# Reading a Nanobody's Grip on YdaF

## The starting design and how it sits

The target is YdaF, a putative ribosomal N-acetyltransferase from Chlamydiota; the sequence shown may be one domain of it. The binder is a nanobody, numbered here straight along its chain. All structures and binding outcomes below come from computation, not from the bench, so whether any design really binds is unknown.

Target sequence: MIYLDIIDTNIKLETKRLILRKPLPEDIEDIFEYAKEEEVAKFTRFKAHKSLQDTKMFLQIVKQQHQNKTALTLLLELKENKKVIGSISFLNISQENERAEIGFALSKEYWSKGIMTEAIQKLLEFGFKKIKFNRIEAFSNIENFRSSNLLKTFMQKEGLLKERDKVKDRFWSFNIYSILRKEYILKKSFR

Starting nanobody: QVQLQESGGGLVQAGGSLRLSCAASGSTVFAYLMGWYRQAPGKEREFVAGITDDGSTKYADSVKGRFTISRDNAKNTVYLQMNSLKPEDTAVYYCAVIFGLFGSRPDLDAKFVDYWGQGTQVTVSS

Predicted structure:
């Protein structure tokens, strides 16, 4: 059994450089700043935000999905200057299968600095220890080498899903990655 | 905020046809699927038909070949043409929107619907 009622709480997860927390209305401008970048949206289902209204809609969707307990989206707040620079989520949460998918986005300015590595590590800890998922998975477009290289450090590649989804008028192929709770616990015991 | 307004329900004899409409107001820029679910008395809401952001159509097995979904993007409206109706199709039909934000496609189970319409009754008499 997974503990989804924790989604209703004031979640605040801390790493060396980051606070992972639920979105607030005042975050709209920081979110828009990175979400408007085409390169940030390139491998996501959504198109880059064209205005603050798109970002407001994103926040409304996140709030609705939190209420339904079908997703949990946390923002990456940089401790140094309190700027929101990205997001990380559990998606497609299945209570009966004790499973979730992860997704993430990060401002291009902060790529290649280990920021998303910190965030994923903390989110996996939260998912396995507090929510108690059995399986956490991720899908990475085969052309998204940055995402695939990052996911390999946490997860096992289980396969290739050829032309599985049609997104933005193109057929996307995915690498599928996963990690089980028992695998996570084993890795933590060697730290 | 998305609001969904259904129309076109009613009473029809078995073998007959109905056309449902759902007009969306508000932004659907992030919608993965707009479509229809139904709830028969004493049952859970179940997926009927949907059209995805790429224009692909999806149907429950029980309605394939009889129902056709279409979309008018200029009017932000989806339509469900229901032909060869059976008494088993009697239900409240709900318009629905599912948003997709990242990675893989969303699940179509009713629990993942983000916004619902108020519903329109379809009754098929024998």
């Amino acid at each position: 059994m997974i503990y989804l009622d924790i989604i209703d709480t004031n979640i605040k997860l801390e790493t060396k450089r980051l606070i992972l927390r639920k979105p607030l209305p005042e975050d709209i401008e920081d979110i828009f700043e990175y979400a408007k970048e085409e390169e940030v949206a390139k491998f996501t289902r959504f198109k880059a935000h064209k205005s603050l209204q798109d970002t407001k809609m994103f926040l409304q969707i996140v709030k609705q999905q939190h209420q339904n307990k079908t997703a949990l989206t946390l923002l990456l707040e940089l401790k140094e200057n309190k700027k929101v620079i990205g997001s990380i989520s559990f998606l497609n949460i299945s209570q009966e299968n004790e499973r979730a998918e992860i997704g993430f986005a990060l401002s291009k300015e902060y790529w290649s600095k280990g920021i998303m590595t910190e965030a994923i590590q903390k989110l996996l800890e939260f998912g396995f220890k507090k929510i108690k998922f059995n399986r956490i998975e991720a899908f990475s477009n085969i052309e998204n080498f940055r995402s695939s290289n990052l996911l390999k450090t946490f997860m096992q590649k289980e396969g290739l899903l050829k032309e599985r989804d049609k997104v933005k008028d193109r057929f996307w192929s995915f690498n599928i990655y996963s990690i089980l709770r028992k695998e996570y616990i084993l890795k933590k015991s060697f730290r | 905020q998305v609001q969904l307004q259904e129309s076109g329900g009613g009473l029809v004899q078995a073998g007959g046809s109905l056309r449902l409409s759902c007009a969306a107001s508000g932004s659907t820029v992030f919608a993965y699927l707009m479509g229809w679910y139904r709830q028969a008395p004493g049952k859970e809401r179940e997926f009927v038909a949907g059209i995805t952001d790429d224009g692909s159509t999806k149907y429950a097995d029980s309605v394939k070949g009889r129902f056709t979904i279409s979309r008018d993007n200029a009017k932000n409206t989806v339509y469900l043409q229901m032909n060869s109706l059976k008494p088993e199709d009697t239900a409240v039909y709900y318009c629905a929107v599912i948003f997709g934000l990242f990675g893989s496609r969303p699940d179509l189970d009713a629990k993942f619907v983000d916004y619902w319409g108020q519903g329109t009754q379809v009754t098929v008499s024998s």

The nanobody leans on the target with its first and third loops. In the first, Phe30 lies among the target's Phe46, His49, Asp54, Met57, Phe58 and Ile61. In the third, Phe102 rests on the target's Phe46, Leu91, Gly103 and Phe104, Ser104 hydrogen-bonds to Arg45, Asn92 and Glu101, and Phe112 covers Thr70, Asn92 and Ile93.

Each mutant below is compared with the current lead, and replaces it only if predicted to do better. The starting design is the first lead.

## The first loop and the long third loop

Problem: A mutant carries three swaps: valine 29 to arginine, isoleucine 98 to arginine and phenylalanine 112 to tyrosine. Val29 only grazes the target's Asp54, Ile98 has no steady contact, and Phe112 lies against the target's Thr70, Asn92 and Ile93. What does the trio do?

Solution: The mutant is more likely to bind, by the model, and becomes the current lead. Arg29 forms a salt bridge with the target's Asp54, though it also sits near the like charge of Lys50. Arg98 hydrogen-bonds to the target's Asn92. Tyr112 keeps the old packing, and its side chain hydrogen-bonds to the target's backbone at Asn92 and Ile93. The added polar contacts probably help, but the three swaps cannot be credited separately.

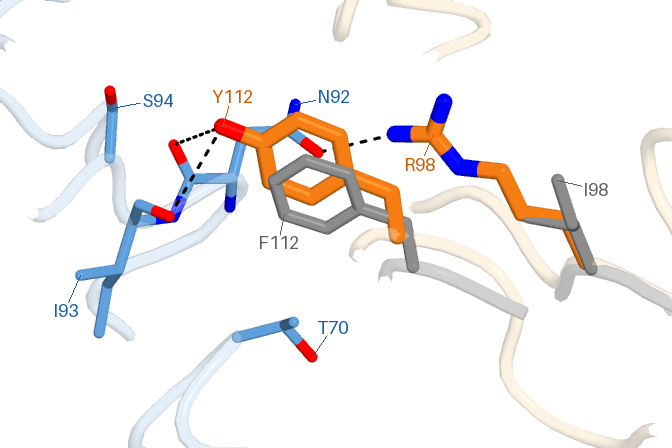
Phenylalanine 112 to tyrosine and isoleucine 98 to arginine, with old side chains gray, new ones orange, and the target's Thr70, Asn92, Ile93 and Ser94 blue. In every panel, a dashed line is a polar contact in that particular model; some don't hold up in repeat predictions, and the text doesn't count them.

Problem: Next come serine 104 to arginine and aspartate 114 to leucine. Ser104 hydrogen-bonds to the target's Glu101 through both backbone and side chain, and to Arg45 through its backbone. Asp114 hydrogen-bonds to the target's Gln65. Can larger side chains do these jobs?

Solution: Predicted affinity is far lower, and the current lead stays. Arg104 reaches the target's Phe139 but sits near Arg164, while Leu114 touches Gln64 and Gln65 without a hydrogen bond. Elsewhere, Arg98 loses its bond to the target's Asn92 and Lys111 its salt bridge with Glu96. Like charges near Arg164 may contribute.

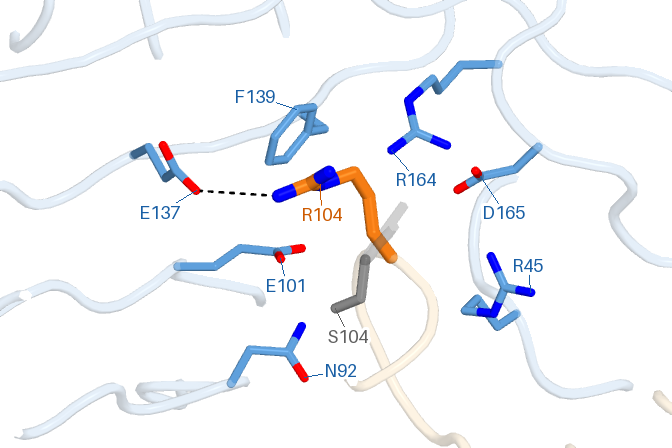
Serine 104 to arginine, near the target's Arg45, Asn92, Glu101, Glu137, Phe139, Arg164 and Asp165.

Problem: This mutant pairs tyrosine 32 to phenylalanine with phenylalanine 99 to leucine. Tyr32 rests on the target's Arg45, and Phe99 on Ile61. Does trimming each ring matter?

Solution: The model expects much weaker binding, so the lead is unchanged. Yet Phe32 still rests on the target's Arg45 and Leu99 still meets Ile61. Leu101 loses touch with the target's Phe46, and Tyr115 with Gln64, but these small losses do not explain so large a drop.

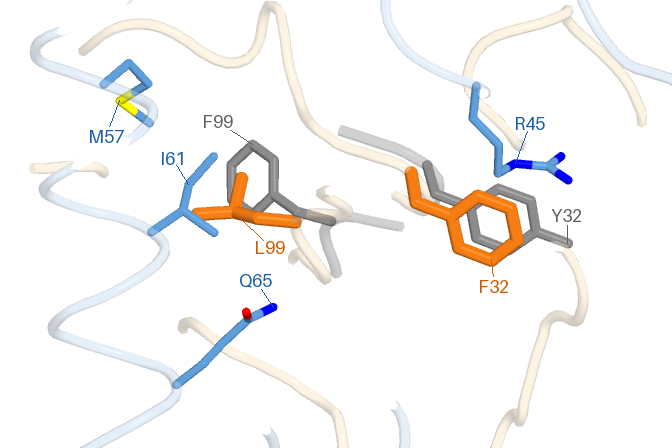
Phenylalanine 99 to leucine and tyrosine 32 to phenylalanine, with the target's Arg45, Met57, Ile61 and Gln65.

## The loop tip and the first loop beside the helix

Problem: Consider glycine 103 to isoleucine with aspartate 114 to tyrosine. Gly103, at the tip of the third loop, lightly touches the target's Glu101, Asp165 and Phe174; Asp114 hydrogen-bonds to Gln65. Is there room for more?

Solution: The mutant is far less likely to bind, by the model, and is not carried forward. The computation settles on no reliable placement, so there are no new contacts to read. One plausible cause is bulk: glycine has no side chain, and isoleucine adds a large one.

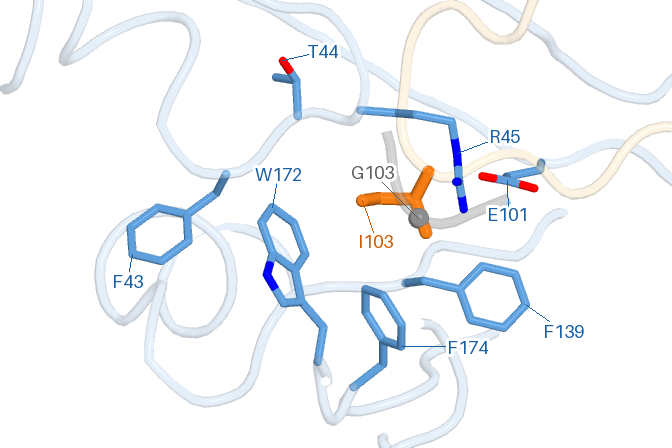
Glycine 103 to isoleucine, with the target's Phe43, Thr44, Arg45, Glu101, Phe139, Trp172 and Phe174.

Problem: Three swaps arrive together: serine 27 to arginine, glycine 103 to alanine and tyrosine 112 to isoleucine. Ser27 brushes the target's Met57, and Gly103 lightly meets Glu101, Asp165 and Phe174. Tyr112 packs against Thr70, Asn92 and Ile93 and hydrogen-bonds to the target's backbone at the last two. How does the set fare?

Solution: It is predicted to bind far more weakly, and the lead stands. Ile112 keeps only the target's Asn92 and cannot hydrogen-bond through its side chain, a likely part of the loss. Arg27 and Ala103 make only slight contacts, and Phe30 lets go of the target's Asp54. The shares of the three swaps remain unknown.

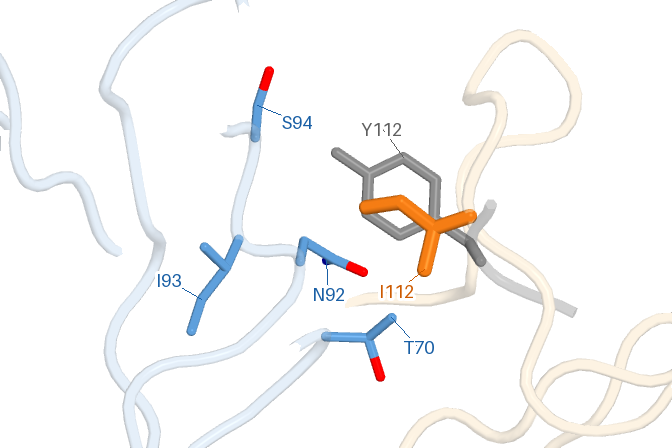
Tyrosine 112 to isoleucine, beside the target's Thr70, Asn92, Ile93 and Ser94.

Problem: In the first loop, serine 27 becomes asparagine and arginine 29 becomes leucine. Ser27 grazes the target's Met57; Arg29 lies over Lys47 and Lys50 and makes a salt bridge with Asp54. Is the charge needed?

Solution: Predicted affinity is lower, plainly though not drastically, and the current lead remains. Asn27 packs more firmly against the target's Met57, but Leu29 keeps only a packing contact with Asp54. An uncharged leucine cannot form the salt bridge, which may be the reason, though asparagine 27 came with it.

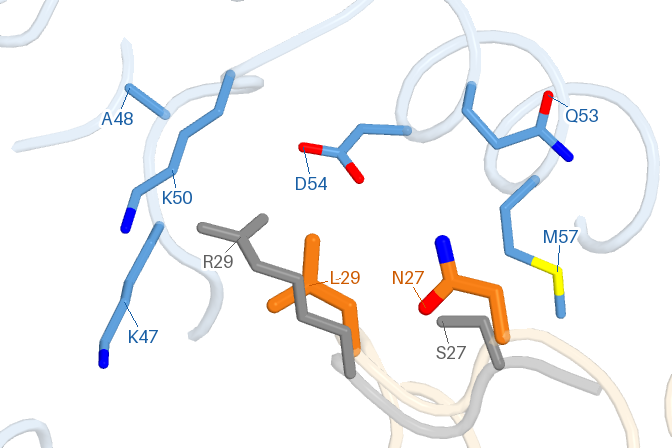
Arginine 29 to leucine and serine 27 to asparagine, with the target's Lys47, Ala48, Lys50, Gln53, Asp54 and Met57.

Problem: Now serine 27 to tyrosine joins serine 104 to histidine. Ser27 has its light touch on the target's Met57, while Ser104 hydrogen-bonds to Arg45 and Glu101. What do two larger polar side chains bring?

Solution: The model sees practically no change, and the lead is kept. Tyr27 gains a hydrogen bond to the target's Asp54 and packs there and on Met57. His104 hydrogen-bonds to Glu101 and Arg164 and packs on Phe139, but the backbone bonds at 104 are gone. Gains and losses may simply offset.

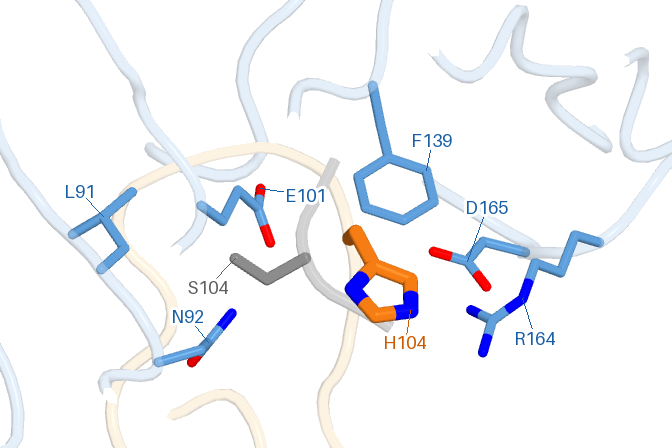
Serine 104 to histidine, with the target's Leu91, Asn92, Glu101, Phe139, Arg164 and Asp165.

Problem: Another triple takes phenylalanine 30 to arginine, phenylalanine 102 to serine and arginine 105 to tyrosine. Phe30 sits among the target's Phe46, His49, Asp54, Met57 and Ile61, and Phe102 on Leu91, Gly103 and Phe104. Arg105 lies against Arg164, near its like charge and that of Arg45. What follows?

Solution: By the model, binding becomes much less likely, so the lead does not move. No trustworthy placement emerges for the mutant. The swaps replace two greasy rings with polar side chains, which probably suits these largely greasy surroundings badly, but no single swap can be blamed.

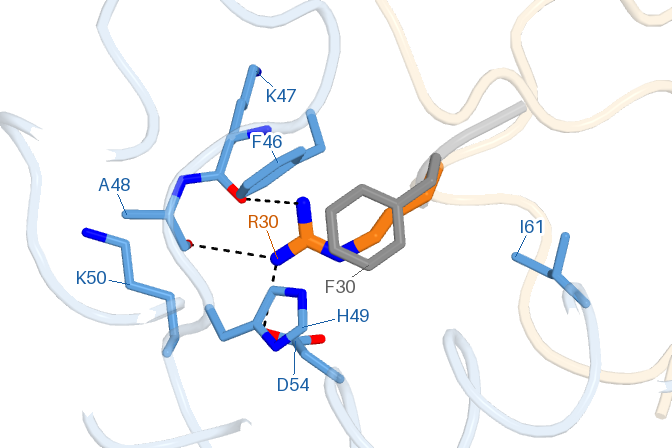
Phenylalanine 30 to arginine, among the target's Phe46, Lys47, Ala48, His49, Lys50, Asp54 and Ile61.

## The tail of the third loop

Problem: Tyrosine 112 to leucine comes with aspartate 114 to valine. Tyr112 packs on the target's Thr70, Asn92 and Ile93 and hydrogen-bonds to the backbone of the latter two; Asp114 hydrogen-bonds to Gln65. Can greasy side chains stand in?

Solution: The mutant is predicted to bind far more weakly, and the lead holds. Its position on the target is unresolved. Neither new side chain can hydrogen-bond, a likely handicap where both old ones did.

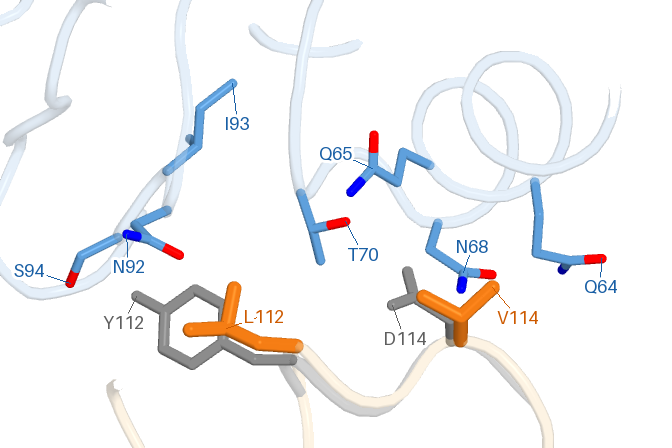
Tyrosine 112 to leucine and aspartate 114 to valine, near the target's Gln64, Gln65, Asn68, Thr70, Asn92, Ile93 and Ser94.

Problem: Here serine 104 turns into tyrosine and aspartate 114 into serine. Ser104 bonds to the target's Arg45 and Glu101, and Asp114 to Gln65. Does keeping polar groups at both sites suffice?

Solution: Predicted affinity falls sharply; the current lead stays. Without a dependable pose, the contacts offer no explanation, and the two swaps cannot be told apart.

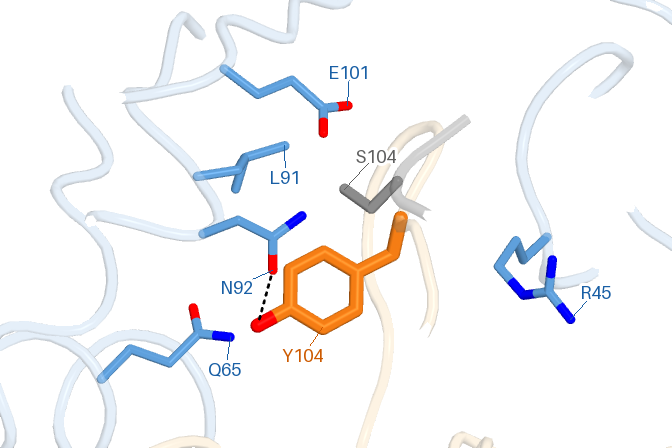
Serine 104 to tyrosine, with the target's Arg45, Gln65, Leu91, Asn92 and Glu101.

## The near side of the third loop

Problem: Glycine 100 to valine is paired with valine 113 to alanine. Gly100 skims the target's Arg45 and Phe46, and Val113 skims Asn68. What happens when one side chain grows and the other shrinks?

Solution: The mutant is predicted to bind more tightly and becomes the current lead. Val100 now rests on the target's Arg45, Ala113 still only skims Asn68, and the backbone of Phe99 gains a hydrogen bond to Gln65. Valine's added surface may help, although alanine 113 could share the credit.

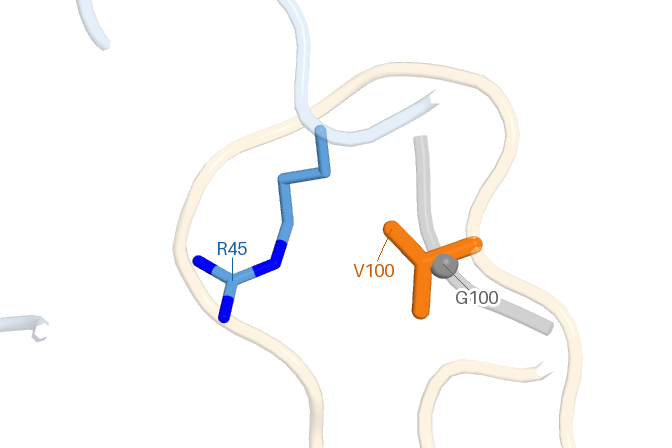
Glycine 100 to valine, beside the target's Arg45.

Problem: Phenylalanine 99 to tyrosine is tried with serine 104 to glycine. Phe99 packs on the target's Met57 and Ile61, with a backbone hydrogen bond to Gln65. Ser104 packs on Phe139 and Phe174, with a backbone hydrogen bond to Glu101. Which way does the balance tip?

Solution: Neither way: predicted binding is about the same, and the lead is retained. Tyr99 keeps every contact of Phe99. Gly104 has backbone bonds to the target's Arg45 and Glu101 but, lacking a side chain, loses the packing on both phenylalanines. Any effect of one swap may be masked by the other.

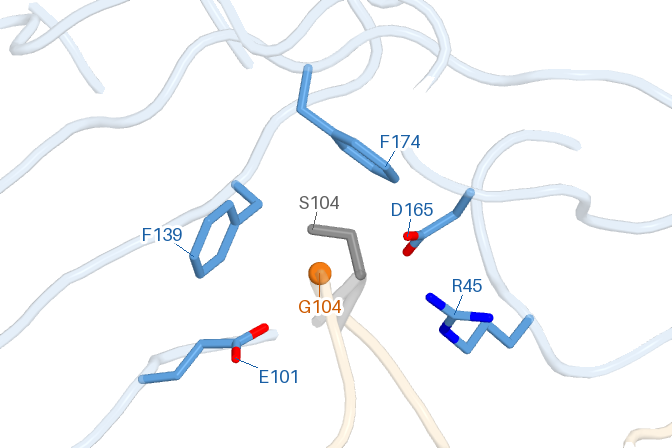
Serine 104 to glycine, with the target's Arg45, Glu101, Phe139, Asp165 and Phe174.

Problem: The same phenylalanine 99 to tyrosine returns, now with lysine 58 to asparagine in the second loop. Phe99 holds the contacts just described, and Lys58 has no steady one. Does the new partner matter?

Solution: The model rates this mutant more likely to bind, and it takes over as the current lead. Tyr99 repeats the old contacts and Asn58 makes none. Elsewhere, Val2 reaches the target's Met57 and Ser27 hydrogen-bonds to Asp54, while Arg29 loses its salt bridge there. These mixed shifts do not clearly explain the gain.

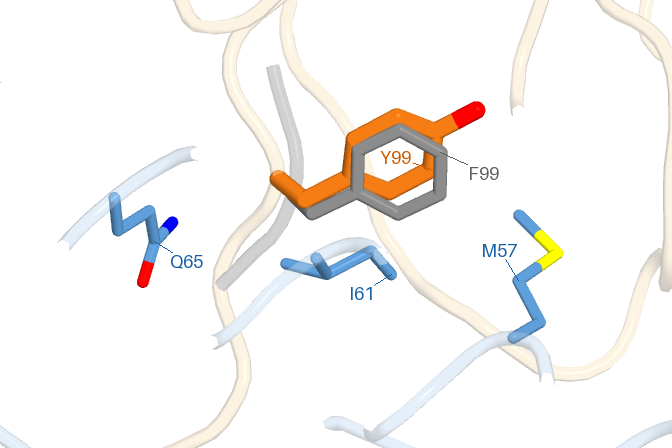
Phenylalanine 99 to tyrosine, with the target's Met57, Ile61 and Gln65.

## The tip, its pocket and the tail

Problem: Glycine 103 to threonine accompanies tyrosine 115 to arginine. Gly103's backbone hydrogen-bonds to the target's Arg45. Tyr115 packs on Gln64, and its side chain hydrogen-bonds to the target's backbone at Gln60. Are these contacts kept?

Solution: Mostly not, and the mutant is much less likely to bind, by the model; the lead remains. Thr103 and Arg115 make only faint contacts. Leu101 also loses its backbone bond with the target's Arg45 and its packing on Phe46. The side chain added at 103 may disturb the tip, but arginine 115 could be equally to blame.

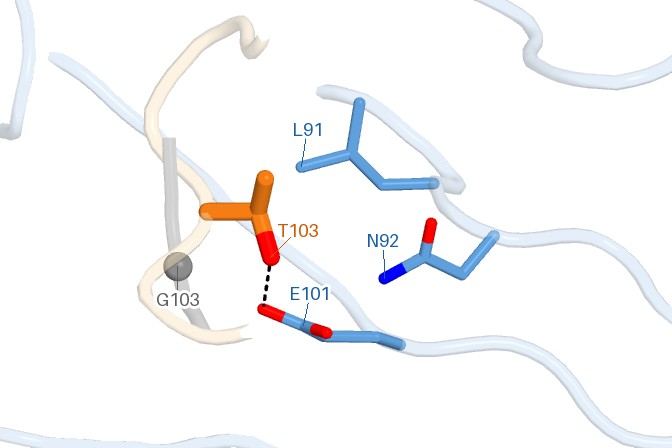
Glycine 103 to threonine, with the target's Leu91, Asn92 and Glu101.

Problem: Three swaps span the interface: serine 27 to aspartate, phenylalanine 102 to proline and tyrosine 115 to aspartate. Ser27 bonds to the target's Asp54, Phe102 fills a pocket of Thr44, Phe46, Leu91 and Ala105, and Tyr115 holds Gln60 and Gln64. What survives?

Solution: Predicted affinity is far lower, and the lead is untouched. Pro102 keeps only the target's Phe46, Asp27 faces the like charge of Asp54, and Asp115 hydrogen-bonds to Gln64 but no longer to Gln60. Proline's smaller, non-aromatic side chain probably fills the pocket poorly, though the other swaps may also cost.

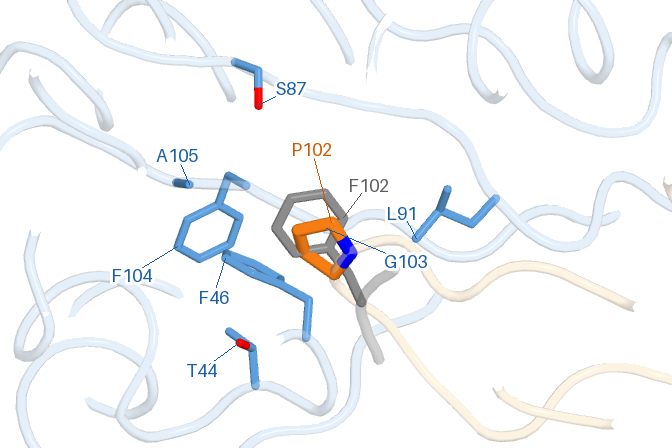
Phenylalanine 102 to proline, with the target's Thr44, Phe46, Ser87, Leu91, Gly103, Phe104 and Ala105.

Problem: Phenylalanine 102 to tyrosine keeps the ring, and alanine 113 to isoleucine comes along. Phe102 sits in the same pocket; Ala113's backbone hydrogen-bonds to the target's Asn68. Is a ring with a hydroxyl as good?

Solution: This pair is predicted to bind more weakly, by a plain margin, so the lead stays. Tyr102 gains a hydrogen bond to the target's Ser87 but loses Phe46. Ile113 loses the backbone bond to Asn68, and Ser27 its contacts with Asp54. Isoleucine's extra bulk may be responsible, but tyrosine 102 is not cleared.

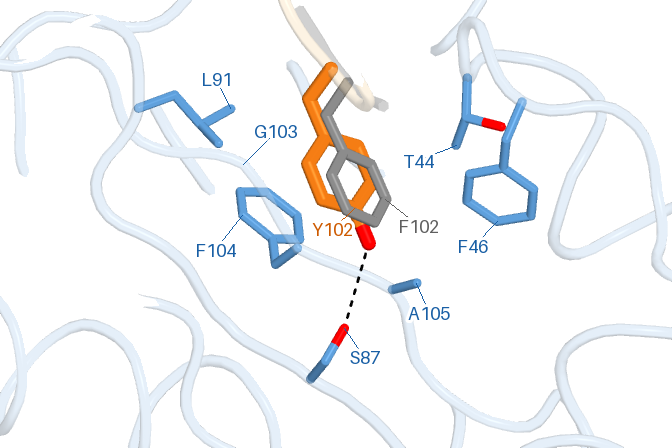
Phenylalanine 102 to tyrosine, with the target's Thr44, Phe46, Ser87, Leu91, Gly103, Phe104 and Ala105.

Problem: Phenylalanine 30 to methionine, phenylalanine 102 to arginine and serine 104 to methionine form the next mutant. Phe30 packs among the target's Phe46, His49, Asp54, Met57, Phe58 and Ile61. Phe102 occupies its pocket, and Ser104 bonds to Glu101 and touches Phe139. Can flexible chains replace them?

Solution: The model predicts much weaker binding and gives no firm placement; the lead is kept. A charged arginine is probably a poor match for the greasy pocket at 102, though the three effects cannot be separated.

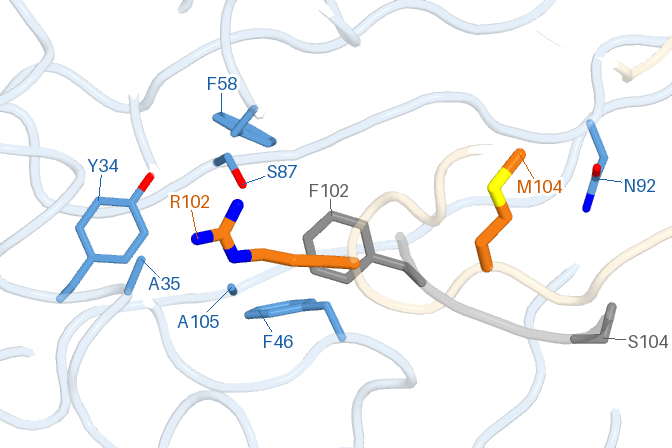
Phenylalanine 102 to arginine and serine 104 to methionine, with the target's Tyr34, Ala35, Phe46, Phe58, Ser87, Asn92 and Ala105.

Problem: Serine 104 to asparagine is combined with alanine 113 to aspartate. Ser104 hydrogen-bonds to the target's Glu101 and packs on Phe139; Ala113's backbone bonds to Asn68. Does a modest polar change at the tip pass?

Solution: Not in this pairing: the mutant is far less likely to bind, by the model, and the lead stands. With no reliable pose, the contacts cannot say which swap is at fault.

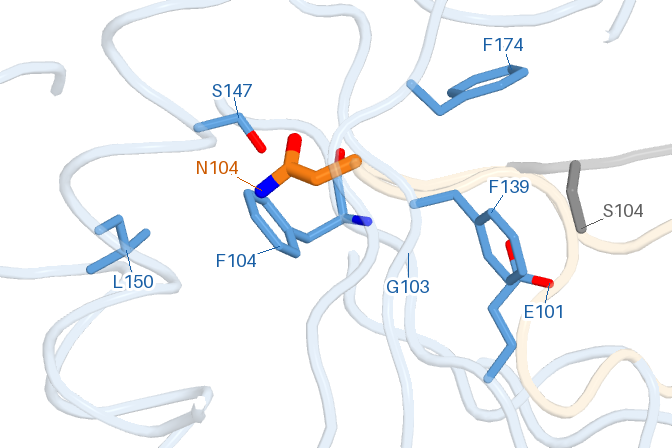
Serine 104 to asparagine, the variant laid onto the earlier design's pose, with the target's Glu101, Gly103, Phe104, Phe139, Ser147, Leu150 and Phe174.

## The overall best

The best design is the lead set by asparagine 58 and tyrosine 99. It also carries arginine 29, arginine 98, valine 100, tyrosine 112 and alanine 113, and is predicted to bind much more tightly than the starting nanobody.

Final nanobody: QVQLQESGGGLVQAGGSLRLSCAASGSTRFAYLMGWYRQAPGKEREFVAGITDDGSTNYADSVKGRFTISRDNAKNTVYLQMNSLKPEDTAVYYCAVRYVLFGSRPDLDAKYADYWGQGTQVTVSS

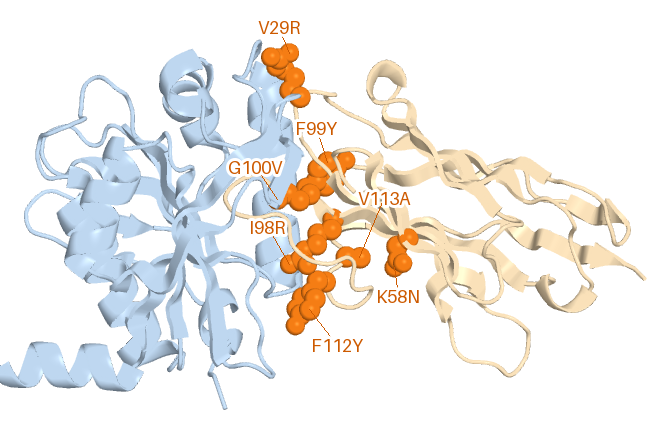
The whole final complex, with the target pale blue, the binder pale orange, and side chains that differ from the start shown as orange spheres.

## What this target wants from a binder

The predictions favor aromatic side chains at binder positions 30 and 102, which meet the target's greasy patches around Met57 and Ile61 and around Phe46 and Leu91. Every replacement tried there does worse, always in company; tyrosine at 102 belongs to a milder loss than serine, proline or arginine.

At 29, arginine looks better than leucine or valine beside the target's Asp54. At 112, tyrosine is favored over leucine and isoleucine, combining packing with side-chain hydrogen bonds. Tyrosine also suits 99, where its contacts match those of phenylalanine.

The tip seems to want glycine at 103: alanine, threonine and isoleucine all appear in much weaker mutants. Serine at 104 is a sound default. Histidine and glycine appear there without net change, while arginine, tyrosine, methionine and asparagine sit in large losses, each with other swaps. In the tail, the predictions favor keeping Asp114 and Tyr115, which hold the target's Gln65, Gln60 and Gln64, and a small alanine at 113.

What to avoid, then, is charge in the greasy pockets, bulk at 103, and loss of the polar contacts in the tail. Because every mutant combined swaps, these are leanings to test one at a time, not settled rules.